Q: The target is an ASCH domain-containing protein from Archaea.

Target sequence: MPWISTKSADKLVFGQVIKLEIGKVMRVESFKGDRWVEITKIREDLFKIVESGFKKTTYENVSEKDLKNLLKRIFDEEFPRSHQLRVSIHSS

Starting minibinder, the first baseline: NPLTPAERARRLRRLTRLQRAYFREHGPSLLADIEFQEEYMPGIDDEELHEAIFALYMRIVKAAQ

Predicted complex (target, then binder):
Amino acid sequence: MPWISTKSADKLVFGQVIKLEIGKVMRVESFKGDRWVEITKIREDLFKIVESGFKKTTYENVSEKDLKNLLKRIFDEEFPRSHQLRVSIHSS
Amino acid sequence: NPLTPAERARRLRRLTRLQRAYFREHGPSLLADIEFQEEYMPGIDDEELHEAIFALYMRIVKAAQ
């Protein structure tokens, strides 16, 4: 499974997610896979985020404007001790 | 099991060549790097090797700007 550095992962994931085809999901996990975040592009300027780890939260109707800061907060909360994250892209 | 330094160096040299070839064909992007890792790094868990490959990706993308 592909890996990225946790350093600036929020920025890298944000940049990729806004360029996704509609209906694609980007998944980001801790090394063990016990904590994860999925970001779905529902349509232009509309995203859904599912967080499962220290918190279990679904964020509906997320605009691109709000997405970057929200990803930073979620990644800081879920991956505070991770050096690398596992990443994948798939269809919903 | 973690890779020895010699094994890591050997893999990094091979992976560097393959990554550059992959990016010549598909363009340097995070999506392309994810696809590259899926094809050429299945089952590789060595943290230091992954950090090196990611650093090379970042340098290539930055140079392309």

All structures and binding effects here are computed, not measured.

The first step makes L30R and F54W in the binder. L30, on helix 2, rests against target L12 and Q16, and F54, on helix 3, against target I4, S5 and L12. Is predicted binding better or worse than the baseline's?

A: Worse; predicted binding drops. No reliable bound arrangement emerges. A charge or a larger ring beside target L12 may fit poorly, but the two effects can't be separated.

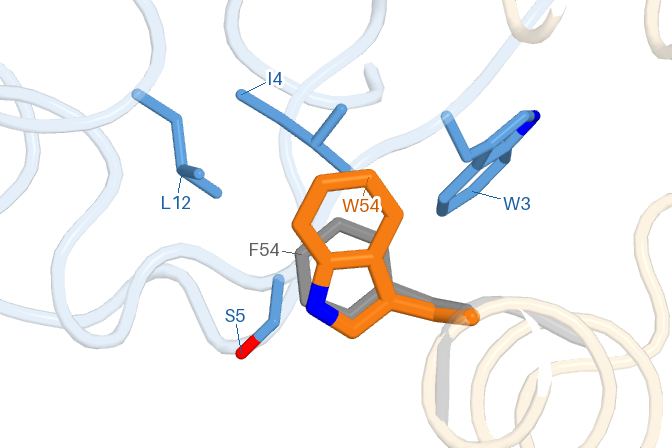
F54W is overlaid on the baseline pose, with the old side chain gray, the new one orange, and target W3, I4, S5 and L12 blue. The close-ups each come from a single predicted structure, whose polar contacts are dashed; the discussion ignores those that don't recur across predictions.

Q: Binder Q37 and E38 both touch target P2, and Q37 hydrogen-bonds to the backbone of target W3. Is binding better after Q37V and E38A?

A: No, it's predicted to be worse. The binder's placement is uncertain, though shortening both side chains may leave target P2 less covered.

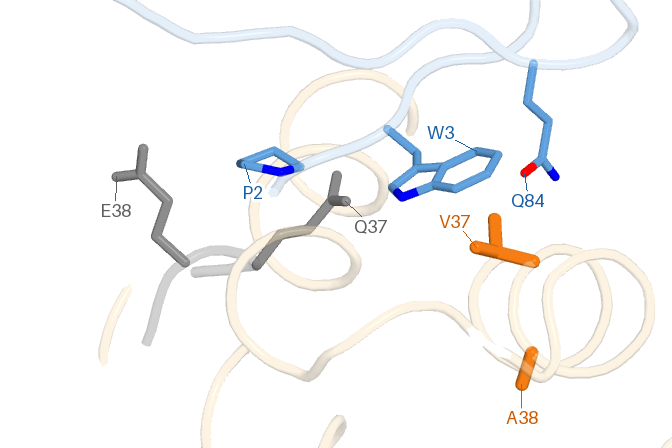
Q37V and E38A are overlaid on the baseline pose near target P2, W3 and Q84.

Q: L30M and Q37L change the binder's contacts with target L12 and Q16, and with target P2 and W3, respectively. Would this variant bind less well?

A: Yes, less well, according to the prediction. Both new side chains are hydrophobic, but there is no dependable pose to explain the loss.

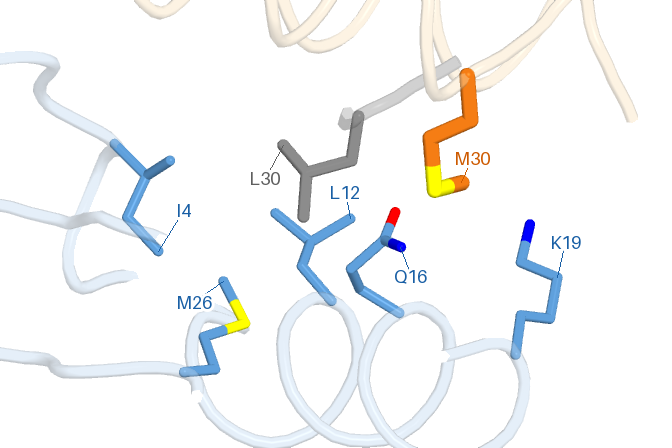
L30M is superimposed on the baseline beside target L12, Q16 and M26.

Q: The next step combines Q37T, E51S and M58E. Binder Q37 meets target P2 and W3, E51 grazes target Q84, and M58 lies against target L12. Better or worse?

A: Worse; modelled binding falls, with no clear docking position. Glutamate beside the nonpolar target L12 is a plausible cost, though any of the three mutations could contribute.

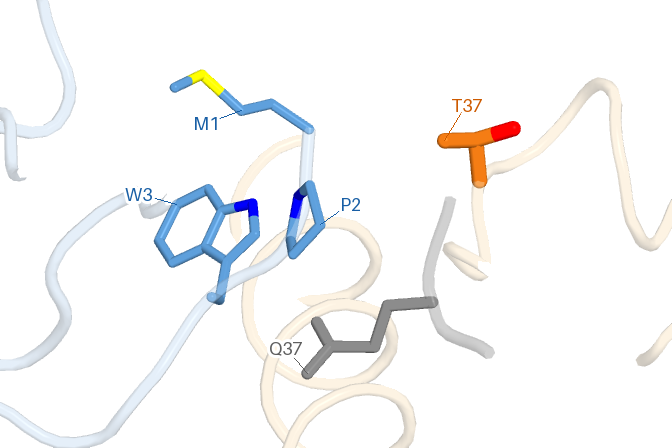
Q37T is overlaid on the baseline pose by target M1, P2 and W3.

Q: Q37I replaces the binder's glutamine at target P2 and W3, and F54D its ring at target I4, S5 and L12. Does binding improve?

A: No, it's expected to weaken. The new contacts are unresolved, but burying aspartate among hydrophobic residues would probably be costly, since a charge must shed its water.

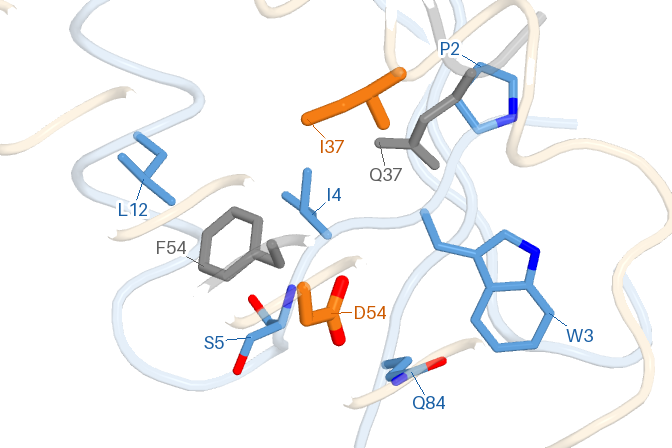
F54D and Q37I are superimposed on the baseline near target P2, W3, I4 and L12.

Q: Would L30F with E51S bind less well? The binder's leucine sits against target L12 and Q16, while its glutamate only brushes target Q84.

A: Yes, the prediction is weaker binding, without a trustworthy pose. A rigid ring may fit badly in the leucine's place, although E51S could also matter.

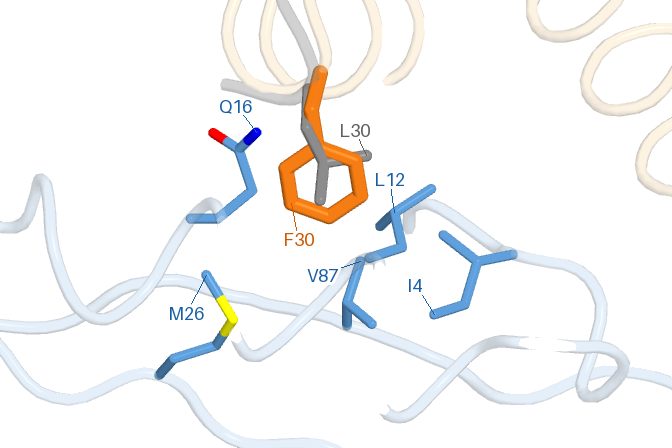
L30F is shown among target L12, Q16, M26 and V87.

Q: Suppose I'm deciding whether to order F54T, which removes the binder's ring from target I4, S5 and L12. Does it bind better or worse?

A: Better; predicted binding improves, and this becomes the baseline. T54 nestles against target W3 and I4 and hydrogen-bonds to target Q84, which loses its bond to the backbone of binder E47. Binder L30 also gains target V13 and M26, and binder Y57 reaches target L12. The small, uncharged threonine may let the helices settle differently.

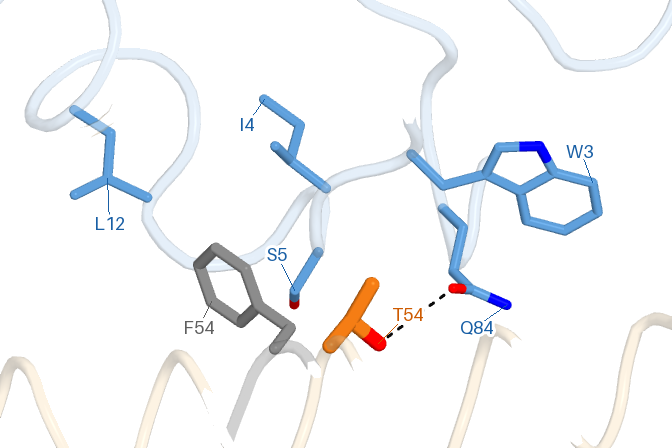
F54T appears with target W3, I4, S5, L12 and Q84.

Q: Binder D33 hardly reaches target W3 and I4. Q37 touches target P2 and W3, bonding to the latter's backbone, and T54 has the contacts just described. Is binding better after D33Y, Q37I and T54F?

A: Better, yes, as modelled, and all three carry forward. Y33 now hydrogen-bonds to the backbone of target W3, I37 covers target P2, and the restored F54 meets target W3, I4, S5 and L12. Binder L30 gains a backbone hydrogen bond to target Q16, while binder L31 and I34 add target I89 and S88, respectively. Tyrosine may take over the glutamine's bonding role, freeing position 37 to be hydrophobic, but no mutation earns the credit alone.

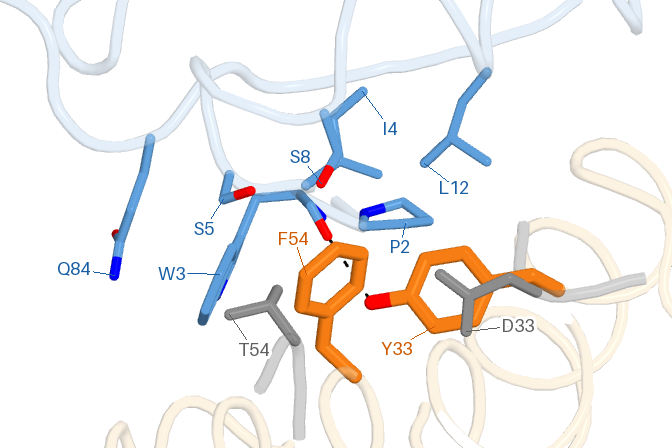
T54F and D33Y are shown with target P2, W3, I4, S5 and L12.

Q: Binder I37 now leans on target P2, and binder E51 on target W3. Would I37Q with E51D bind less well than this baseline?

A: Yes, less well in the prediction. Q37 touches target P2 without recovering its old hydrogen bond, and D51 trades target W3 for a hydrogen bond to target Q84. Binder F54 also loses target W3, and binder L30 its backbone bond to target Q16. Those losses seem to outweigh the new bond.

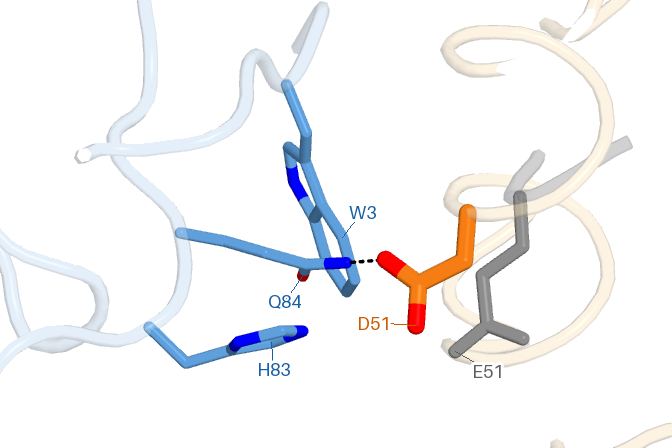
E51D is shown beside target W3, H83 and Q84.

Q: What about I34R with E51D? Binder I34 sits among target P2, V87, S88 and I89, and E51 against target W3. Better or worse?

A: Far worse; computed binding drops sharply, and no convincing complex forms. A long, charged arginine probably suits that largely nonpolar patch poorly, though E51D may share the blame.

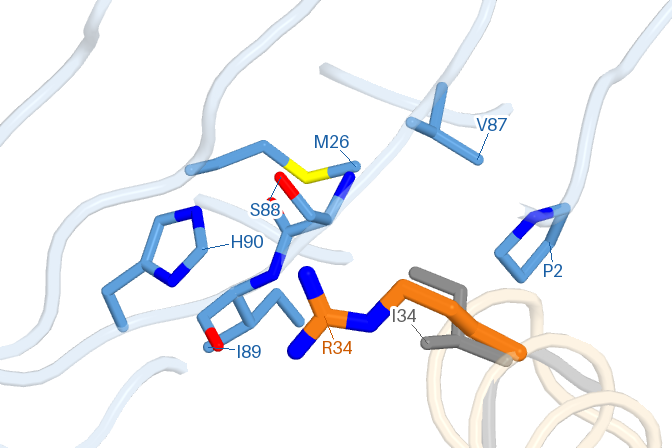
I34R is overlaid on the baseline pose among target P2, V87, S88 and I89.

Q: Is binding better after E51R alone, which reverses the charge of the binder residue lying against target W3?

A: Not better; it's predicted to be about the same, so the baseline stays. R51 still touches target W3, suggesting that the sign of the charge matters little here.

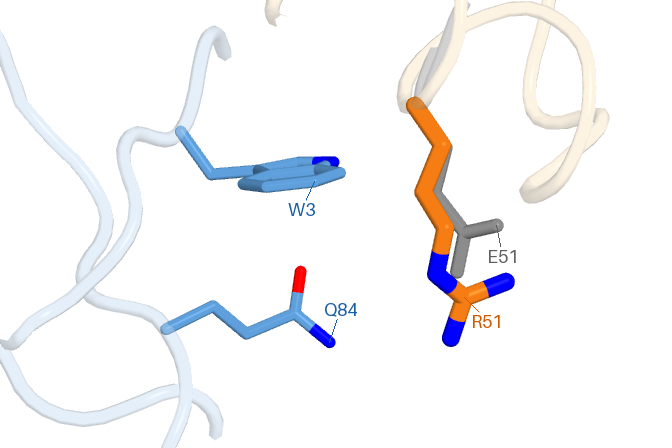
E51R appears next to target W3 and Q84.

Q: Binder L30 touches target L12, V13, Q16 and M26, with a backbone bond to that glutamine, and binder Y33 bonds to the backbone of target W3. Would L30M with Y33N bind less well?

A: Yes, far less well by prediction, with no credible pose. Asparagine may be too short to reach the target backbone, and flexible methionine may fill the leucine's site less neatly.

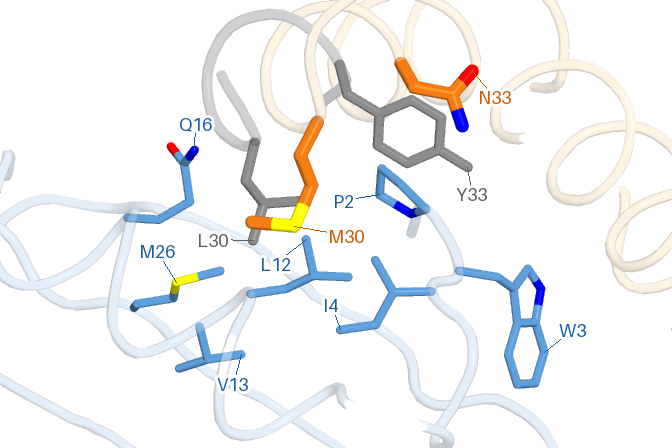
L30M and Y33N are shown with target W3, L12, V13, Q16 and M26.

Q: I34E changes the binder's isoleucine at target P2, V87, S88 and I89, and I37V trims the one touching only target P2. Is that better or worse?

A: Much worse; expected binding falls steeply, and the placement is unreliable. Both charges at position 34 now accompany large losses, which suggests a need for a hydrophobic residue, although neither comes as a lone mutation.

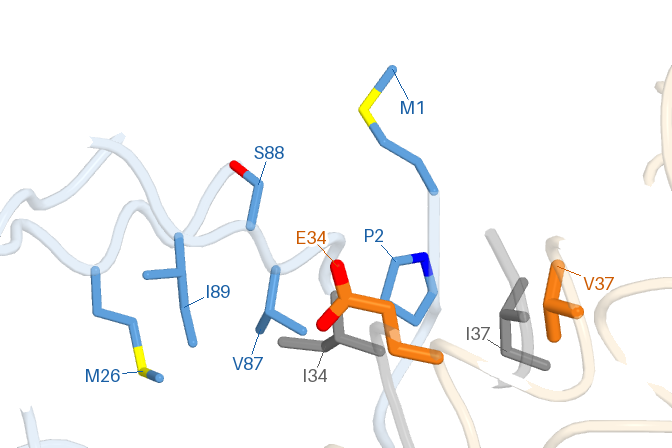
I34E and I37V are shown near target P2, V87, S88 and I89.

Q: Binder E51 rests on target W3, and F54 on target W3, I4, S5 and L12. Is binding better after E51G and F54Y, or not?

A: Better, yes, in the prediction, and both join the baseline. G51 has little contact with target W3. Y54 gives up target L12 but keeps target W3, I4 and S5, and adds a hydrogen bond to that serine's backbone. The added hydroxyl is a plausible reason, though glycine's contribution isn't isolated.

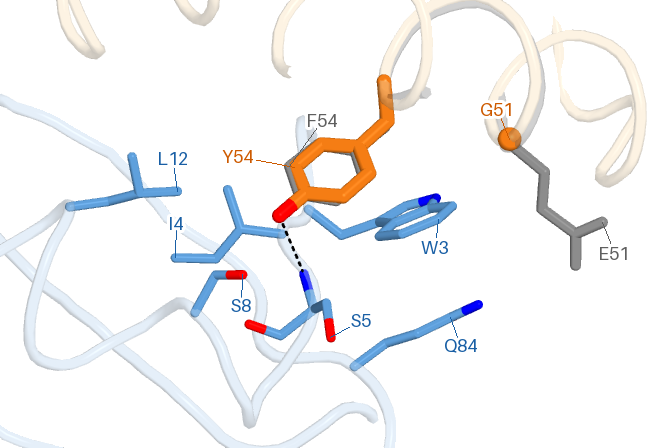
F54Y and E51G appear with target W3, I4, S5, L12 and Q84.

Q: L30P replaces the binder's leucine at target L12, V13, Q16 and M26, where it also makes a backbone bond to target Q16. Would it bind less well?

A: Yes, modelled binding is far weaker, and no dependable pose remains. Proline lacks a backbone NH and leucine's reach, so it probably distorts helix 2, leaves the patch uncovered, or both.

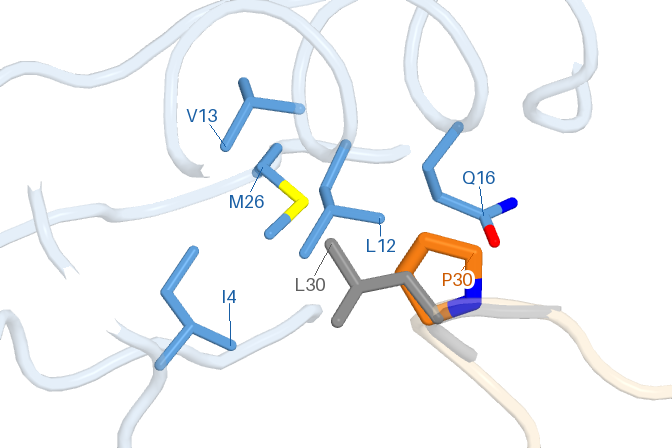
L30P is superimposed on the baseline among target L12, V13, Q16 and M26.

Q: Binder Y33 touches target I4 and bonds to the backbone of target W3. Binder Y54 touches target W3, I4 and S5, bonding to the serine's backbone. Are Y33L and Y54F together better or worse?

A: Far worse; predicted binding drops heavily, with no reliable placement. Neither new side chain can hydrogen-bond. Since earlier baselines accommodate F54, losing Y33 may be the larger cost.

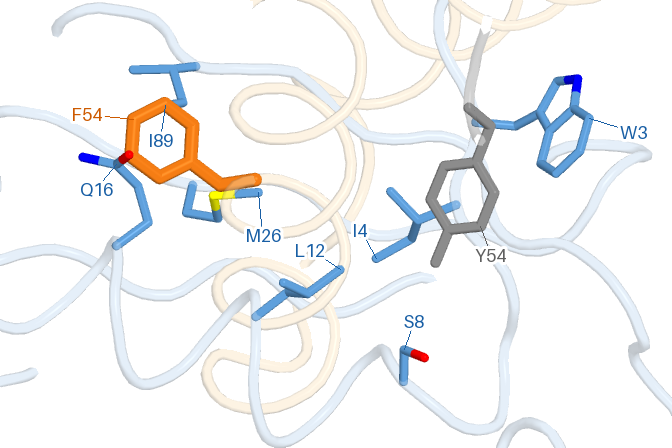
Y54F is overlaid on the baseline pose near target W3, I4, S8 and L12.

Q: Which design comes out best overall?

A: The one carrying D33Y, Q37I, E51G and F54Y. It is predicted to bind far better than the start, with a confidently modelled interface.

Its sequence: NPLTPAERARRLRRLTRLQRAYFREHGPSLLAYIEFIEEYMPGIDDEELHGAIYALYMRIVKAAQ

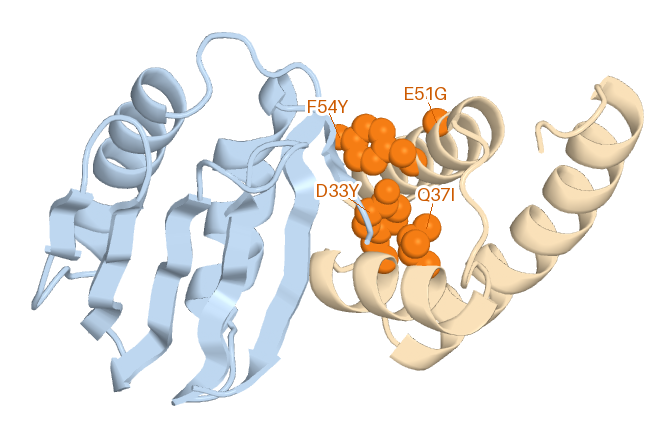
The whole final complex shows the target in pale blue and the binder in pale orange, with side chains that differ from the start as orange spheres.

Q: What does this target want from a binder?

A: The predictions favor hydrophobic packing combined with hydrogen bonds to the backbone of the target's W3 to S5 strand. On binder helix 2, that means leucine at 30 against target L12, V13, Q16 and M26, isoleucine at 34 against target P2 and V87 to I89, and isoleucine at 37 on target P2. Tyrosines at binder positions 33 and 54 supply the bonds to the strand, though threonine is also favored at 54 in the starting design.

Binder L31 adds support at target Q16 and I89, binder E38 at target P2, and binder Y57 and M58 at target L12. Position 51 looks more permissive, accommodating glutamate, arginine or glycine, although the variants with aspartate or serine there fare worse.

The predictions disfavor proline at 30 most directly. On the less certain evidence of combined mutations, they also argue against arginine, methionine or phenylalanine at 30, a charge at 34, shorter replacements for Y33, aspartate or tryptophan at 54, and glutamate at 58.